# Fitting an antibody to a bacterial methyltransferase

How can an antibody grip a surface that is partly oily and partly charged? This site on a bacterial ubiquinone biosynthesis O-methyltransferase combines a helix bearing alanines, leucine and glutamates, a basic loop, and a strand with exposed backbone.

Target sequence: MNEKKSLDSEYFKDVYEANDDPWNFETSEYEAEKYAATILSLPRKHYENVLEIGCSIGVLTQLLAQKSTQLLAIDVSEKALNLAAKRCEKLSNTTFKKMNFPEELPDESYDLMMISEVAYYLSASDWQFAIFGLYERLLPEGNVVLVHWLPVVHDYPQTGDEVHNSFEKLMKDKMTNVFSTRAENYRIDVWAKS

Starting antibody Fv: VH: QVQLVQSGAEVKKPGASVKVSCKGSGYTKTFLQMHWVRQAPGQRLEWIGEINLYTRETKYNQKFKGRVTLTVDISASTAYMELSSLRSEDTAVYYCARLDMSDGIFELIWGQGTLVTVSS VL: DVVMTQSPLSLPVTPGEPASISCRSSQSLDPILPIVAFNWYLQKPGQSPQLLIYGVSKRASGVPDRFSGSGSGTDFTLKISRVEAEDVGVYYCMQRVYDPPTFGQGTKVEIK

Predicted complex (target, then binder):
């Protein structure tokens, strides 16, 4: 087999059992700068129906909720979702749900889909399947935001550049890339459906 | 890399209108918003308004209510600010400034400025 | 609108000595985004403003390390550890945490 398999829910369960915030999302200055860049990259000041995939412990979720009429945040980790729900307990517009992306996706459609630090956990085949599922659920003029760490991580099936580049390859004739930025260790691409 | 080139200085009489152009060069996909700012002699920088280059939505400083119009021609890479019913206190240097984010650095990229003089 | 108040408005300096410029906002800029959205600009005579410090404390490309920024909440400071003749001009703080973006009045730095 020429491609690495997607990381499964047991991998993430083990990570969160050892540490509530294993990547220091809450306290890292670097992560705070990345979250700010992510929110400021949004083409619209407000979105009606927002999906966040891989919300982890809910740090980006808090920022995104301020831009949302309704926000659904999903993750595979029950522990992460419990921490996220606690963090976001004062937000009345945010719902958390356990879903095994990309096999499980909500039936609703969205005008913003946030995929931050998730896609490189998927095999190339699973990411391709995910991309088409996201496209089907994206409302006209809706946005998809991709944000990924760029350095190679030994355990991951794909790199940040690989997942951004495959999105472009598959969607270049169906969507428009309306914003892109590349920092030293992450990139952000924003896409729009016509 | 990105440069904004504004139209030349203008001398206008009170009650006239002025339209300042701002042409971009070195296109990138970081091109989300164009802001307009002015600076009267001896005064602070003053925000006039913004136009989202993707949605074309505008937002204006209430001080200029009904006198300012921002537009963009994407195919010509040019943004425009029109200010009507000019008064002597509108004498200022008018800047366009594009909101940009390159290398993760969020900044305004400024044009060279356009002097508008309003006198009788 | 968020009002940005700089002090002093005029700052005559002797070359080689330190300088300090204060910028105070009318409301706290410590939401989750303050690092990205607070900048200092230098406008040299006859030029448009140019970025000096972004994200409160980060120097733009090519800016000497004698310039430093700090602050949080409502209080922000730009320091020049040793002023040089090329540092003359008007310094502006700017916030983009809240719409609309707003600027301080400017601080004119000039050689005594």
């Amino acid at each position: 087999m020429n491609e690495k398999k997607s990381l499964d829910s047991e991998y993430f369960k083990d990570v969160y059992e050892a540490n509530d915030d294993p990547w220091n999302f809450e306290t890292s200055e670097y992560e705070a700068e990345k979250y700010a860049a992510t929110i400021l990259s949004l083409p619209r000041k407000h979105y009606e129906n927002v999906l966040e995939i891989g919300c982890s412990i809910g740090v980006l979720t808090q920022l995104l909720a301020q831009k949302s009429t309704q926000l659904l945040a999903i993750d595979v980790s029950e522990k992460a979702l419990n921490l996220a729900a606690k963090r976001c307990e004062k937000l009345s517009n945010t719902t958390f749900k356990k879903m095994n992306f990309p096999e499980e996706l909500p039936d609703e459609s969205y005008d913003l889909m946030m995929i931050s630090e998730v896609a490189y956990y998927l095999s190339a085949s699973d990411w391709q399947f995910a991309i088409f599922g996201l496209y089907e659920r994206l409302l006209p003029e809706g946005n998809v935001v991709l944000v990924h760490w760029l350095p190679v991580v030994h355990d991951y099936p794909q790199t940040g550049d690989e997942v951004h580049n495959s999105f472009e390859k598959l969607m270049k004739d169906k969507m428009t890339n309306v914003f892109s930025t590349r920092a030293e260790n992450y990139r952000i691409d924003v896409w729009a459906k016509s | 890399q990105v440069q904004l080139v504004q139209s030349g200085a203008e001398v206008k009489k009170p009650g006239a209108s002025v339209k300042v152009s701002c042409k971009g060069s070195g296109y990138t996909k970081t091109f989300l918003q164009m802001h307009w700012v002015r600076q009267a002699p001896g005064q602070r920088l003053e925000w006039i308004g913004e136009i989202n280059l993707y949605t074309r939505e505008t937002k204006y400083n209430q001080k200029f209510k009904g006198r300012v119009t921002l537009t963009v021609d994407i195919s010509a890479s040019t943004a425009y600010m029109e200010l009507s019913s000019l008064r002597s206190e509108d004498t200022a240097v008018y800047y366009c400034a594009r909101l940009d984010m390159s290398d993760g650095i969020f900044e305004l990229i400024w044009g060279q400025g356009t002097l508008v003089t309003v006198s009788s | 609108d968020v009002v940005m108040t700089q002090s002093p408005l005029s700052l005559p300096v002797t070359p080689g000595e330190p300088a300090s410029i204060s910028c105070r906002s009318s409301q706290s800029l410590d939401p989750i985004l303050p690092i990205v959205a607070f900048n200092w600009y230098l406008q040299k005579p006859g030029q448009s403003p140019q970025l000096l410090i972004y994200g409160v404390s980060k120097r733009a490309s090519g800016v000497p390390d004698r310039f430093s920024g700090s602050g949080s909440g409502t209080d922000f400071t730009l320091k020049i550890s040793r002023v040089e003749a090329e540092d003359v001009g008007v310094y502006y703080c700017m916030q983009r945490v809240y719409d609309p973006p707003t600027f301080g009045q400017g601080t004119k730095v000039e050689i005594k």

All structures and outcomes here come from computed models of the complex, not from measurement. Antibody residues carry H: (heavy) or L: (light), target residues have no prefix, and numbering is sequential along each chain. Each round is compared with the parent, the best design so far.

## Round 1

Problem: L:Ile35 in CDR-L1 rests against the helix at Glu33. What does the substitution L:p.Ile35Leu do?

Solution: The modelled interface improves, and this variant becomes the parent. Leucine also reaches Ala32, and L:Leu33 meets Ile39, although L:Lys58 loses its salt bridge to Glu29. Moving the side-chain branch probably seats the loop better.

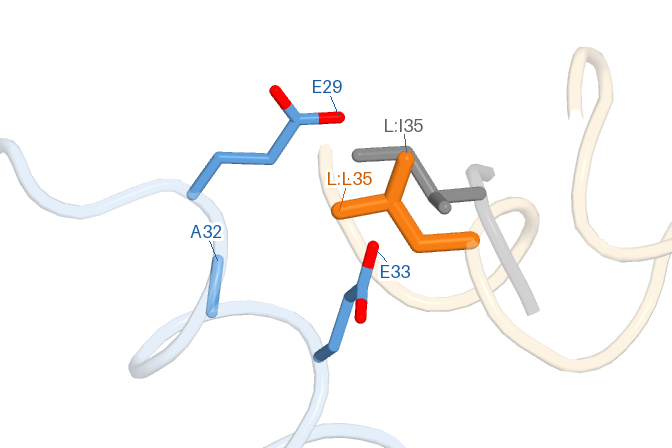
L:p.Ile35Leu beside Glu29, Ala32 and Glu33, with the old side chain gray, the new one orange and target residues blue. The close-ups each come from a single predicted structure, whose polar contacts are dashed; a bond that most other predictions lack is treated as absent in the text.

## Round 2

Problem: H:Phe106 in CDR-H3 lies against Ala37 and Leu40. How does H:p.Phe106Arg fare?

Solution: The predicted effect is negative, so the parent stays. Arginine keeps Leu40 and hydrogen-bonds to the Glu33 backbone, but leaves Ala37, while CDR-L1 loses contact with Ala32 and Ile39. This nonpolar patch seems to prefer a ring to a charge.

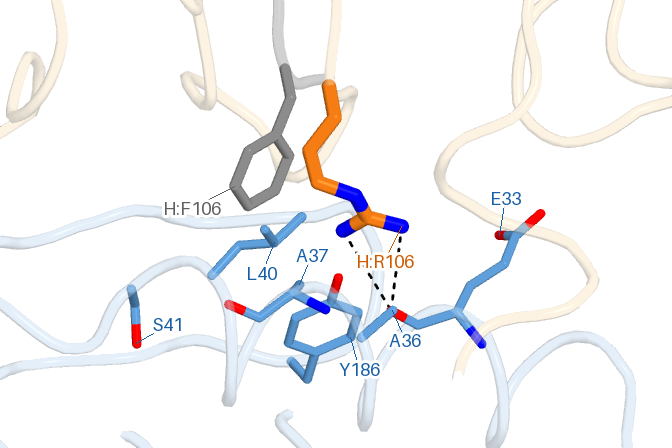
H:p.Phe106Arg with Glu33, Ala37 and Leu40.

## Round 3

Problem: H:Gly104 in CDR-H3 hydrogen-bonds through its backbone to Thr181. What follows from H:p.Gly104Ala?

Solution: It is predicted to be tolerated, leaving the parent in place. The bond survives and alanine touches Ala183 and Tyr186, so a methyl group apparently fits but adds little.

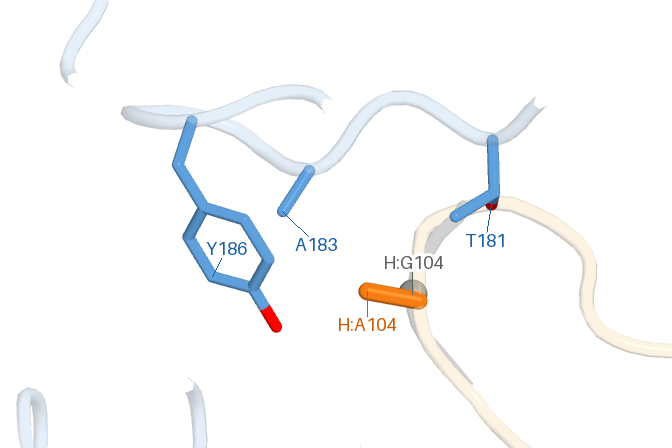
H:p.Gly104Ala near Thr181, Ala183 and Tyr186.

## Round 4

Problem: What if H:p.Phe106Tyr adds a hydroxyl to the ring covering Ala37 and Leu40?

Solution: The predicted effect is neutral, and phenylalanine stays. Tyrosine preserves the packing and hydrogen-bonds to Ser41 and the helix backbone. Those bonds may only repay the cost of taking the hydroxyl out of water.

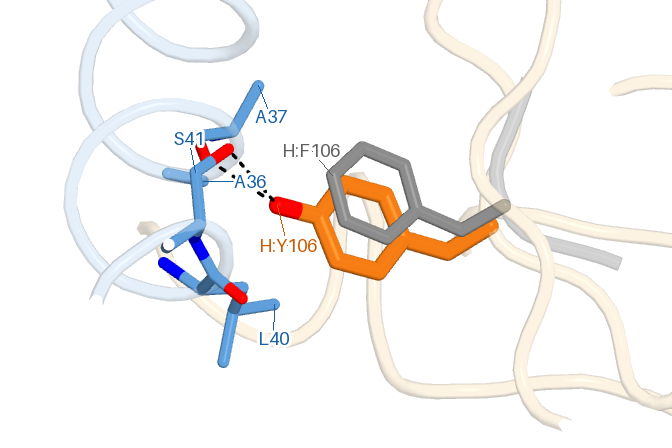
H:p.Phe106Tyr beside Ala37, Leu40 and Ser41.

## Round 5

Problem: H:Thr30 in CDR-H1 grazes Phe179 and Ser180, H:Asp103 skims Thr181 through Ala183, and H:Gly104 bonds to Thr181. What do H:p.Thr30Met, H:p.Asp103Tyr and H:p.Gly104Tyr do together?

Solution: The modelled interface deteriorates sharply, and the set is dropped. The antibody can no longer be placed reliably. Crowding along the strand is plausible, but no single substitution can be blamed.

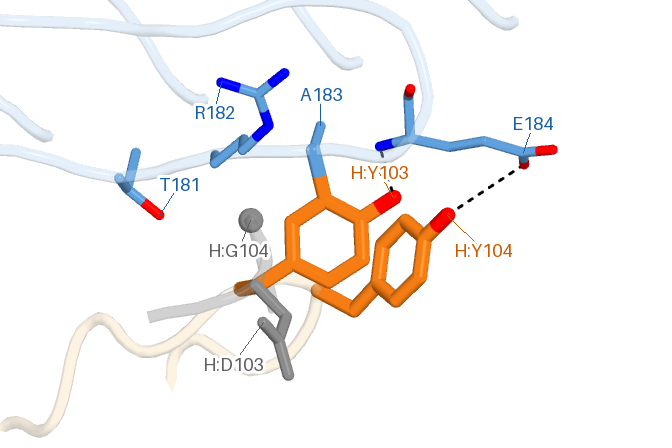
H:p.Asp103Tyr and H:p.Gly104Tyr with Thr181 through Glu184.

## Round 6

Problem: H:Thr30 only brushes Phe179 and Ser180. What happens when H:p.Thr30Val exchanges its hydroxyl for a methyl?

Solution: The change is predicted to be severely damaging, so threonine remains. Valine makes no lasting target contact. Losing so faint a touch does not explain the result, though the hydroxyl might support the loop's shape.

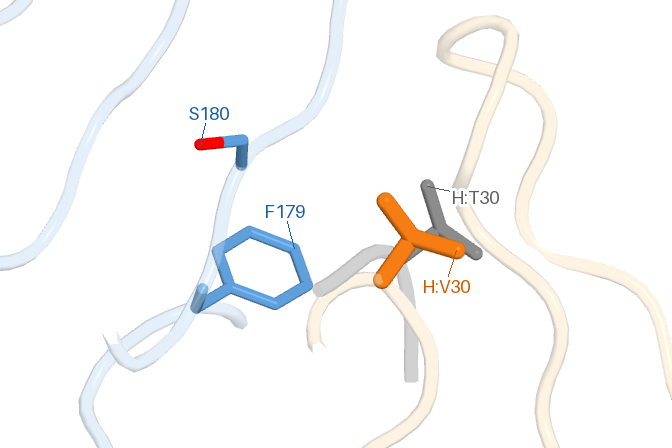
H:p.Thr30Val near Phe179 and Ser180.

## Round 7

Problem: L:Ile32 in CDR-L1 sits against Ala32 and Leu63. Where does L:p.Ile32Tyr lead?

Solution: The modelled interaction is about as strong as before, and the parent stands. Tyrosine keeps both partners and adds Val59, suggesting spare room that brings little reward when filled.

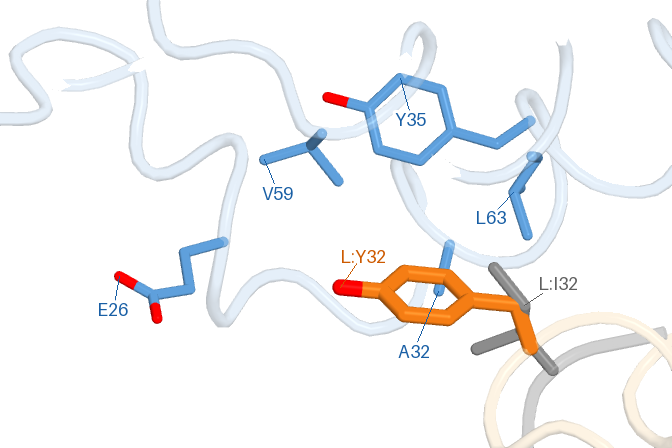
L:p.Ile32Tyr with Ala32, Val59 and Leu63.

## Round 8

Problem: L:Asp99 in CDR-L3 forms a salt bridge with Lys45 in the basic loop. What comes of L:p.Asp99Tyr?

Solution: The modelled interaction gets much weaker, and aspartate is retained. Tyrosine leans on Lys45 but cannot balance its charge, which probably accounts for the loss.

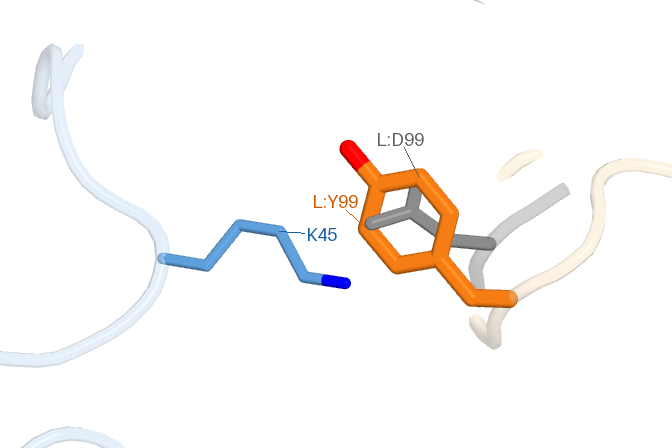
L:p.Asp99Tyr beside Lys45.

## Round 9

Problem: L:Val36 contacts Ala36 and Leu40, L:Arg96 grazes Leu40, and H:Asp103 skims Thr181 through Ala183. How do H:p.Asp103Gly, L:p.Val36Leu and L:p.Arg96Met fare together?

Solution: The combination is predicted to be advantageous, and all three enter the parent. L:Leu36 adds Ala37, H:Met101 gains Ala37 and Leu40, and H:Tyr54 meets Arg44, while H:Gly103 and L:Met96 stay peripheral. Fuller helix coverage may help, as may removing a positive charge near the basic loop, but the contributions cannot be separated.

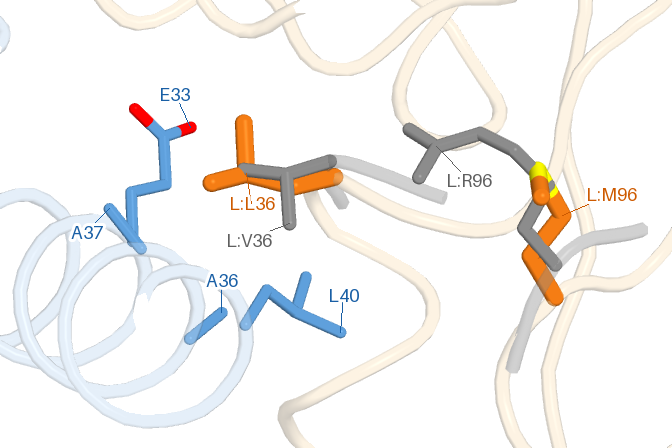
L:p.Val36Leu and L:p.Arg96Met with Ala36, Ala37 and Leu40.

## Round 10

Problem: L:Pro34 in CDR-L1 has no persistent partner on the target. What should we expect from L:p.Pro34Ala?

Solution: The predicted effect is positive, and alanine is carried forward. It has no persistent partner either, so contacts offer no explanation. Perhaps removing proline's ring lets the loop settle more comfortably.

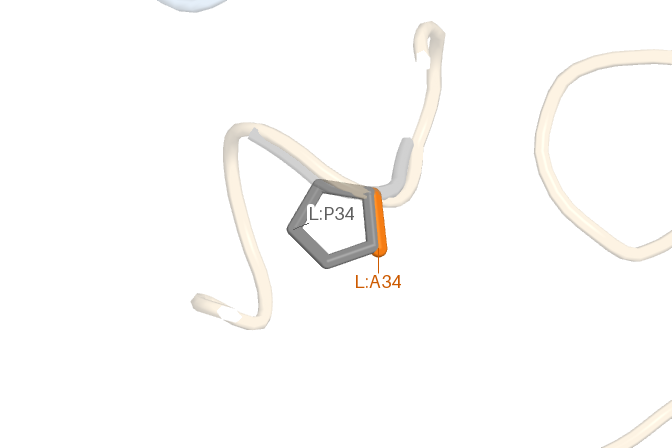
L:p.Pro34Ala, with no target residue close enough to draw.

## Round 11

Problem: H:Met101 spans Ala37, Leu40 and Phe179, its backbone and that of H:Gly104 bond to Thr181, and L:Ala37 touches Leu40. What results from H:p.Met101Ser, H:p.Gly104Ser and L:p.Ala37Gly?

Solution: The modelled interface deteriorates, and none is kept. H:Ser101 still engages Phe179 and Thr181 but leaves the helix, H:Ser104 lacks the Thr181 bond, and L:Gly37 loses Leu40. Together these losses probably outweigh new packing by H:Phe106 against Ala37 and Phe179.

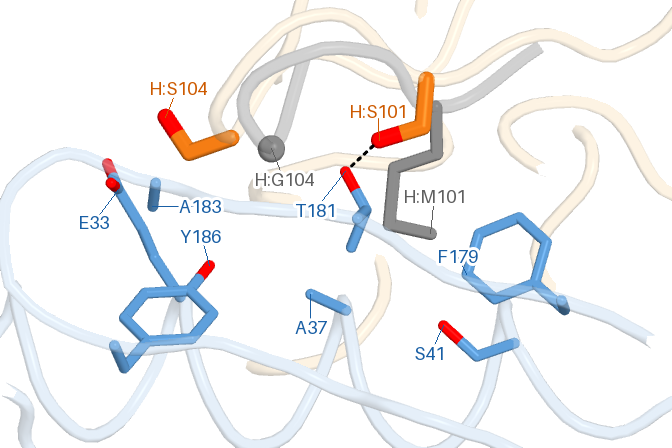
H:p.Met101Ser and H:p.Gly104Ser near Ala37, Phe179 and Thr181.

## Round 12

Problem: H:Tyr54 in CDR-H2 nestles against Pro43, Val178 and Ala192 and hydrogen-bonds to Asn143. What does H:p.Tyr54Leu change?

Solution: The modelled interface holds roughly level, and the parent is unchanged. Leucine keeps only Val178, and H:Thr55 loses Arg44, suggesting that the missing contacts contribute little.

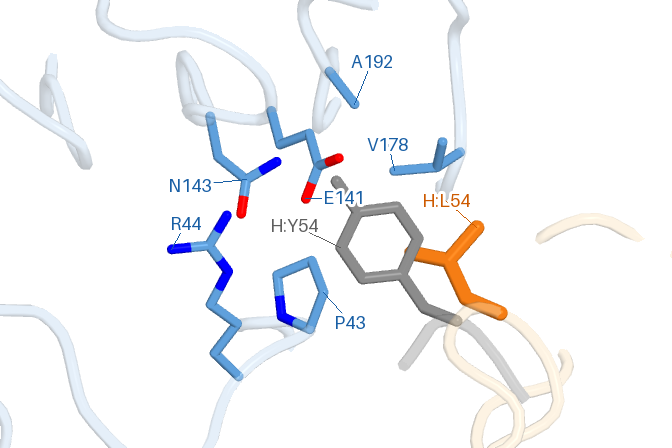
H:p.Tyr54Leu with Pro43, Asn143, Val178 and Ala192.

## Round 13

Problem: What if H:p.Tyr54Phe keeps that ring but removes the hydroxyl that bonds to Asn143?

Solution: This is predicted to be tolerated, though it is not adopted. Phenylalanine also retains just Val178, so the hydrogen bond appears dispensable.

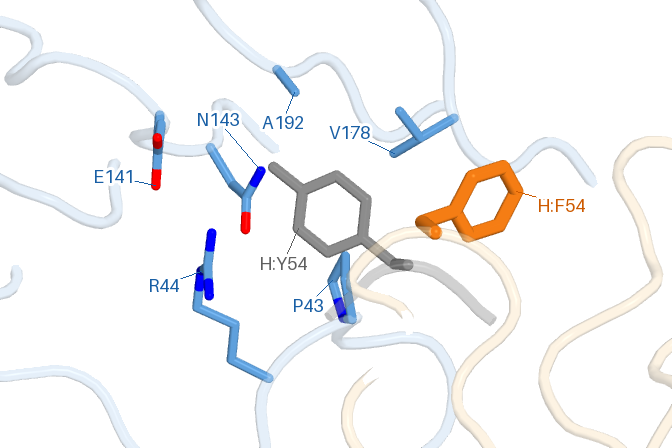
H:p.Tyr54Phe beside Pro43, Asn143 and Val178.

## Round 14

Problem: L:Leu33 touches Ala36 and Ile39, L:Leu36 covers Ala36, Ala37 and Leu40, and L:Asp99 pairs with Lys45. What is the joint effect of L:p.Leu33Met, L:p.Leu36Trp and L:p.Asp99Tyr?

Solution: The predicted effect is strongly negative, and the parent stays. Methionine adds Leu40 and Leu63 and tryptophan adds Glu33, but the salt bridge disappears and CDR-H2 contacts shift. Round 8 makes L:p.Asp99Tyr the likely cause, leaving the other two unresolved.

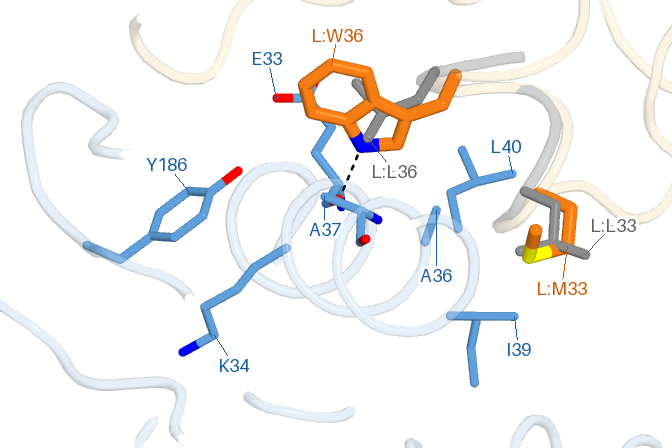
L:p.Leu36Trp and L:p.Leu33Met with Glu33, Ala36, Ile39 and Leu40.

## Round 15

Problem: H:Tyr54 meets Pro43, Asn143, Val178 and Ala192. How does the larger ring of H:p.Tyr54Trp fare?

Solution: The modelled interaction is essentially unchanged, and tyrosine remains. Tryptophan lies against Val178 and hydrogen-bonds to its backbone, while H:Thr55 loses Arg44. Every residue tried here touches Val178, which may be all this position needs.

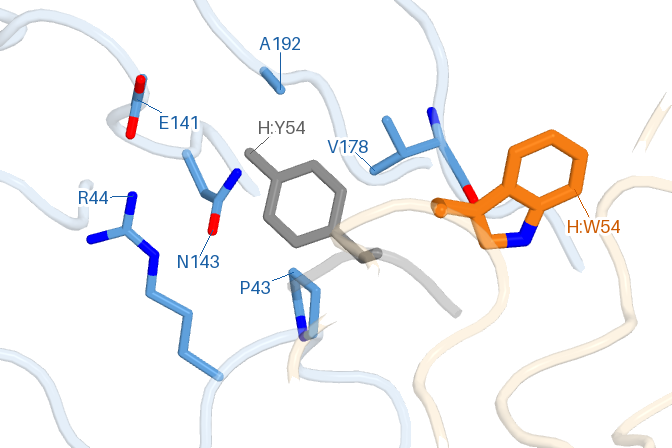
H:p.Tyr54Trp near Pro43, Arg44 and Val178.

## What this target wants

The best design is that of round 10, combining H:p.Asp103Gly, L:p.Pro34Ala, L:p.Ile35Leu, L:p.Val36Leu and L:p.Arg96Met. It ranks far above the start, with a confidently predicted interface.

Final sequence: VH: QVQLVQSGAEVKKPGASVKVSCKGSGYTKTFLQMHWVRQAPGQRLEWIGEINLYTRETKYNQKFKGRVTLTVDISASTAYMELSSLRSEDTAVYYCARLDMSGGIFELIWGQGTLVTVSS VL: DVVMTQSPLSLPVTPGEPASISCRSSQSLDPILALLAFNWYLQKPGQSPQLLIYGVSKRASGVPDRFSGSGSGTDFTLKISRVEAEDVGVYYCMQMVYDPPTFGQGTKVEIK

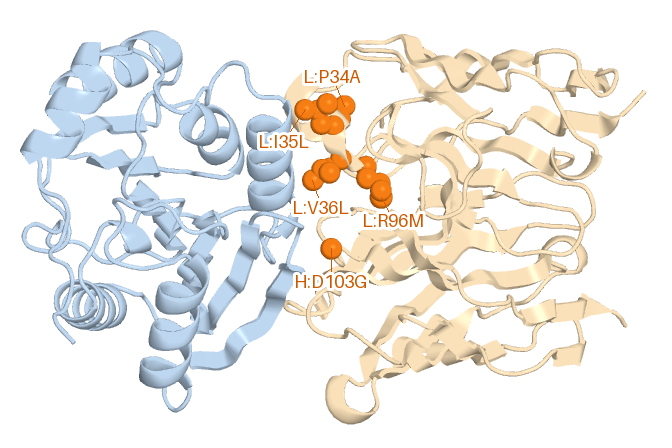
The whole final complex, with the target pale blue, the antibody pale orange and side chains that differ from the start as orange spheres.

The predictions favor nonpolar cover for the helix from Ala32 to Leu40, supplied by L:Ile32, L:Leu33, L:Leu35 and L:Leu36, with alanine preferred to proline at L:34 and an aromatic ring at H:106. In the favored model, H:Met101 bridges helix and strand, while the backbones of H:Lys29, H:Met101 and H:Gly104 bond to Ser180 or Thr181. Lys45 takes acidic partners, L:Asp99 and H:Glu50, and H:54 accepts varied hydrophobic side chains that reach Val178.

The models argue against tyrosine at L:99, arginine at H:106 and valine at H:30. They also disfavor, as combinations, bulky residues at H:30, H:103 and H:104, and serines at H:101 and H:104 with glycine at L:37. Extra contacts alone do not ensure stronger predicted binding.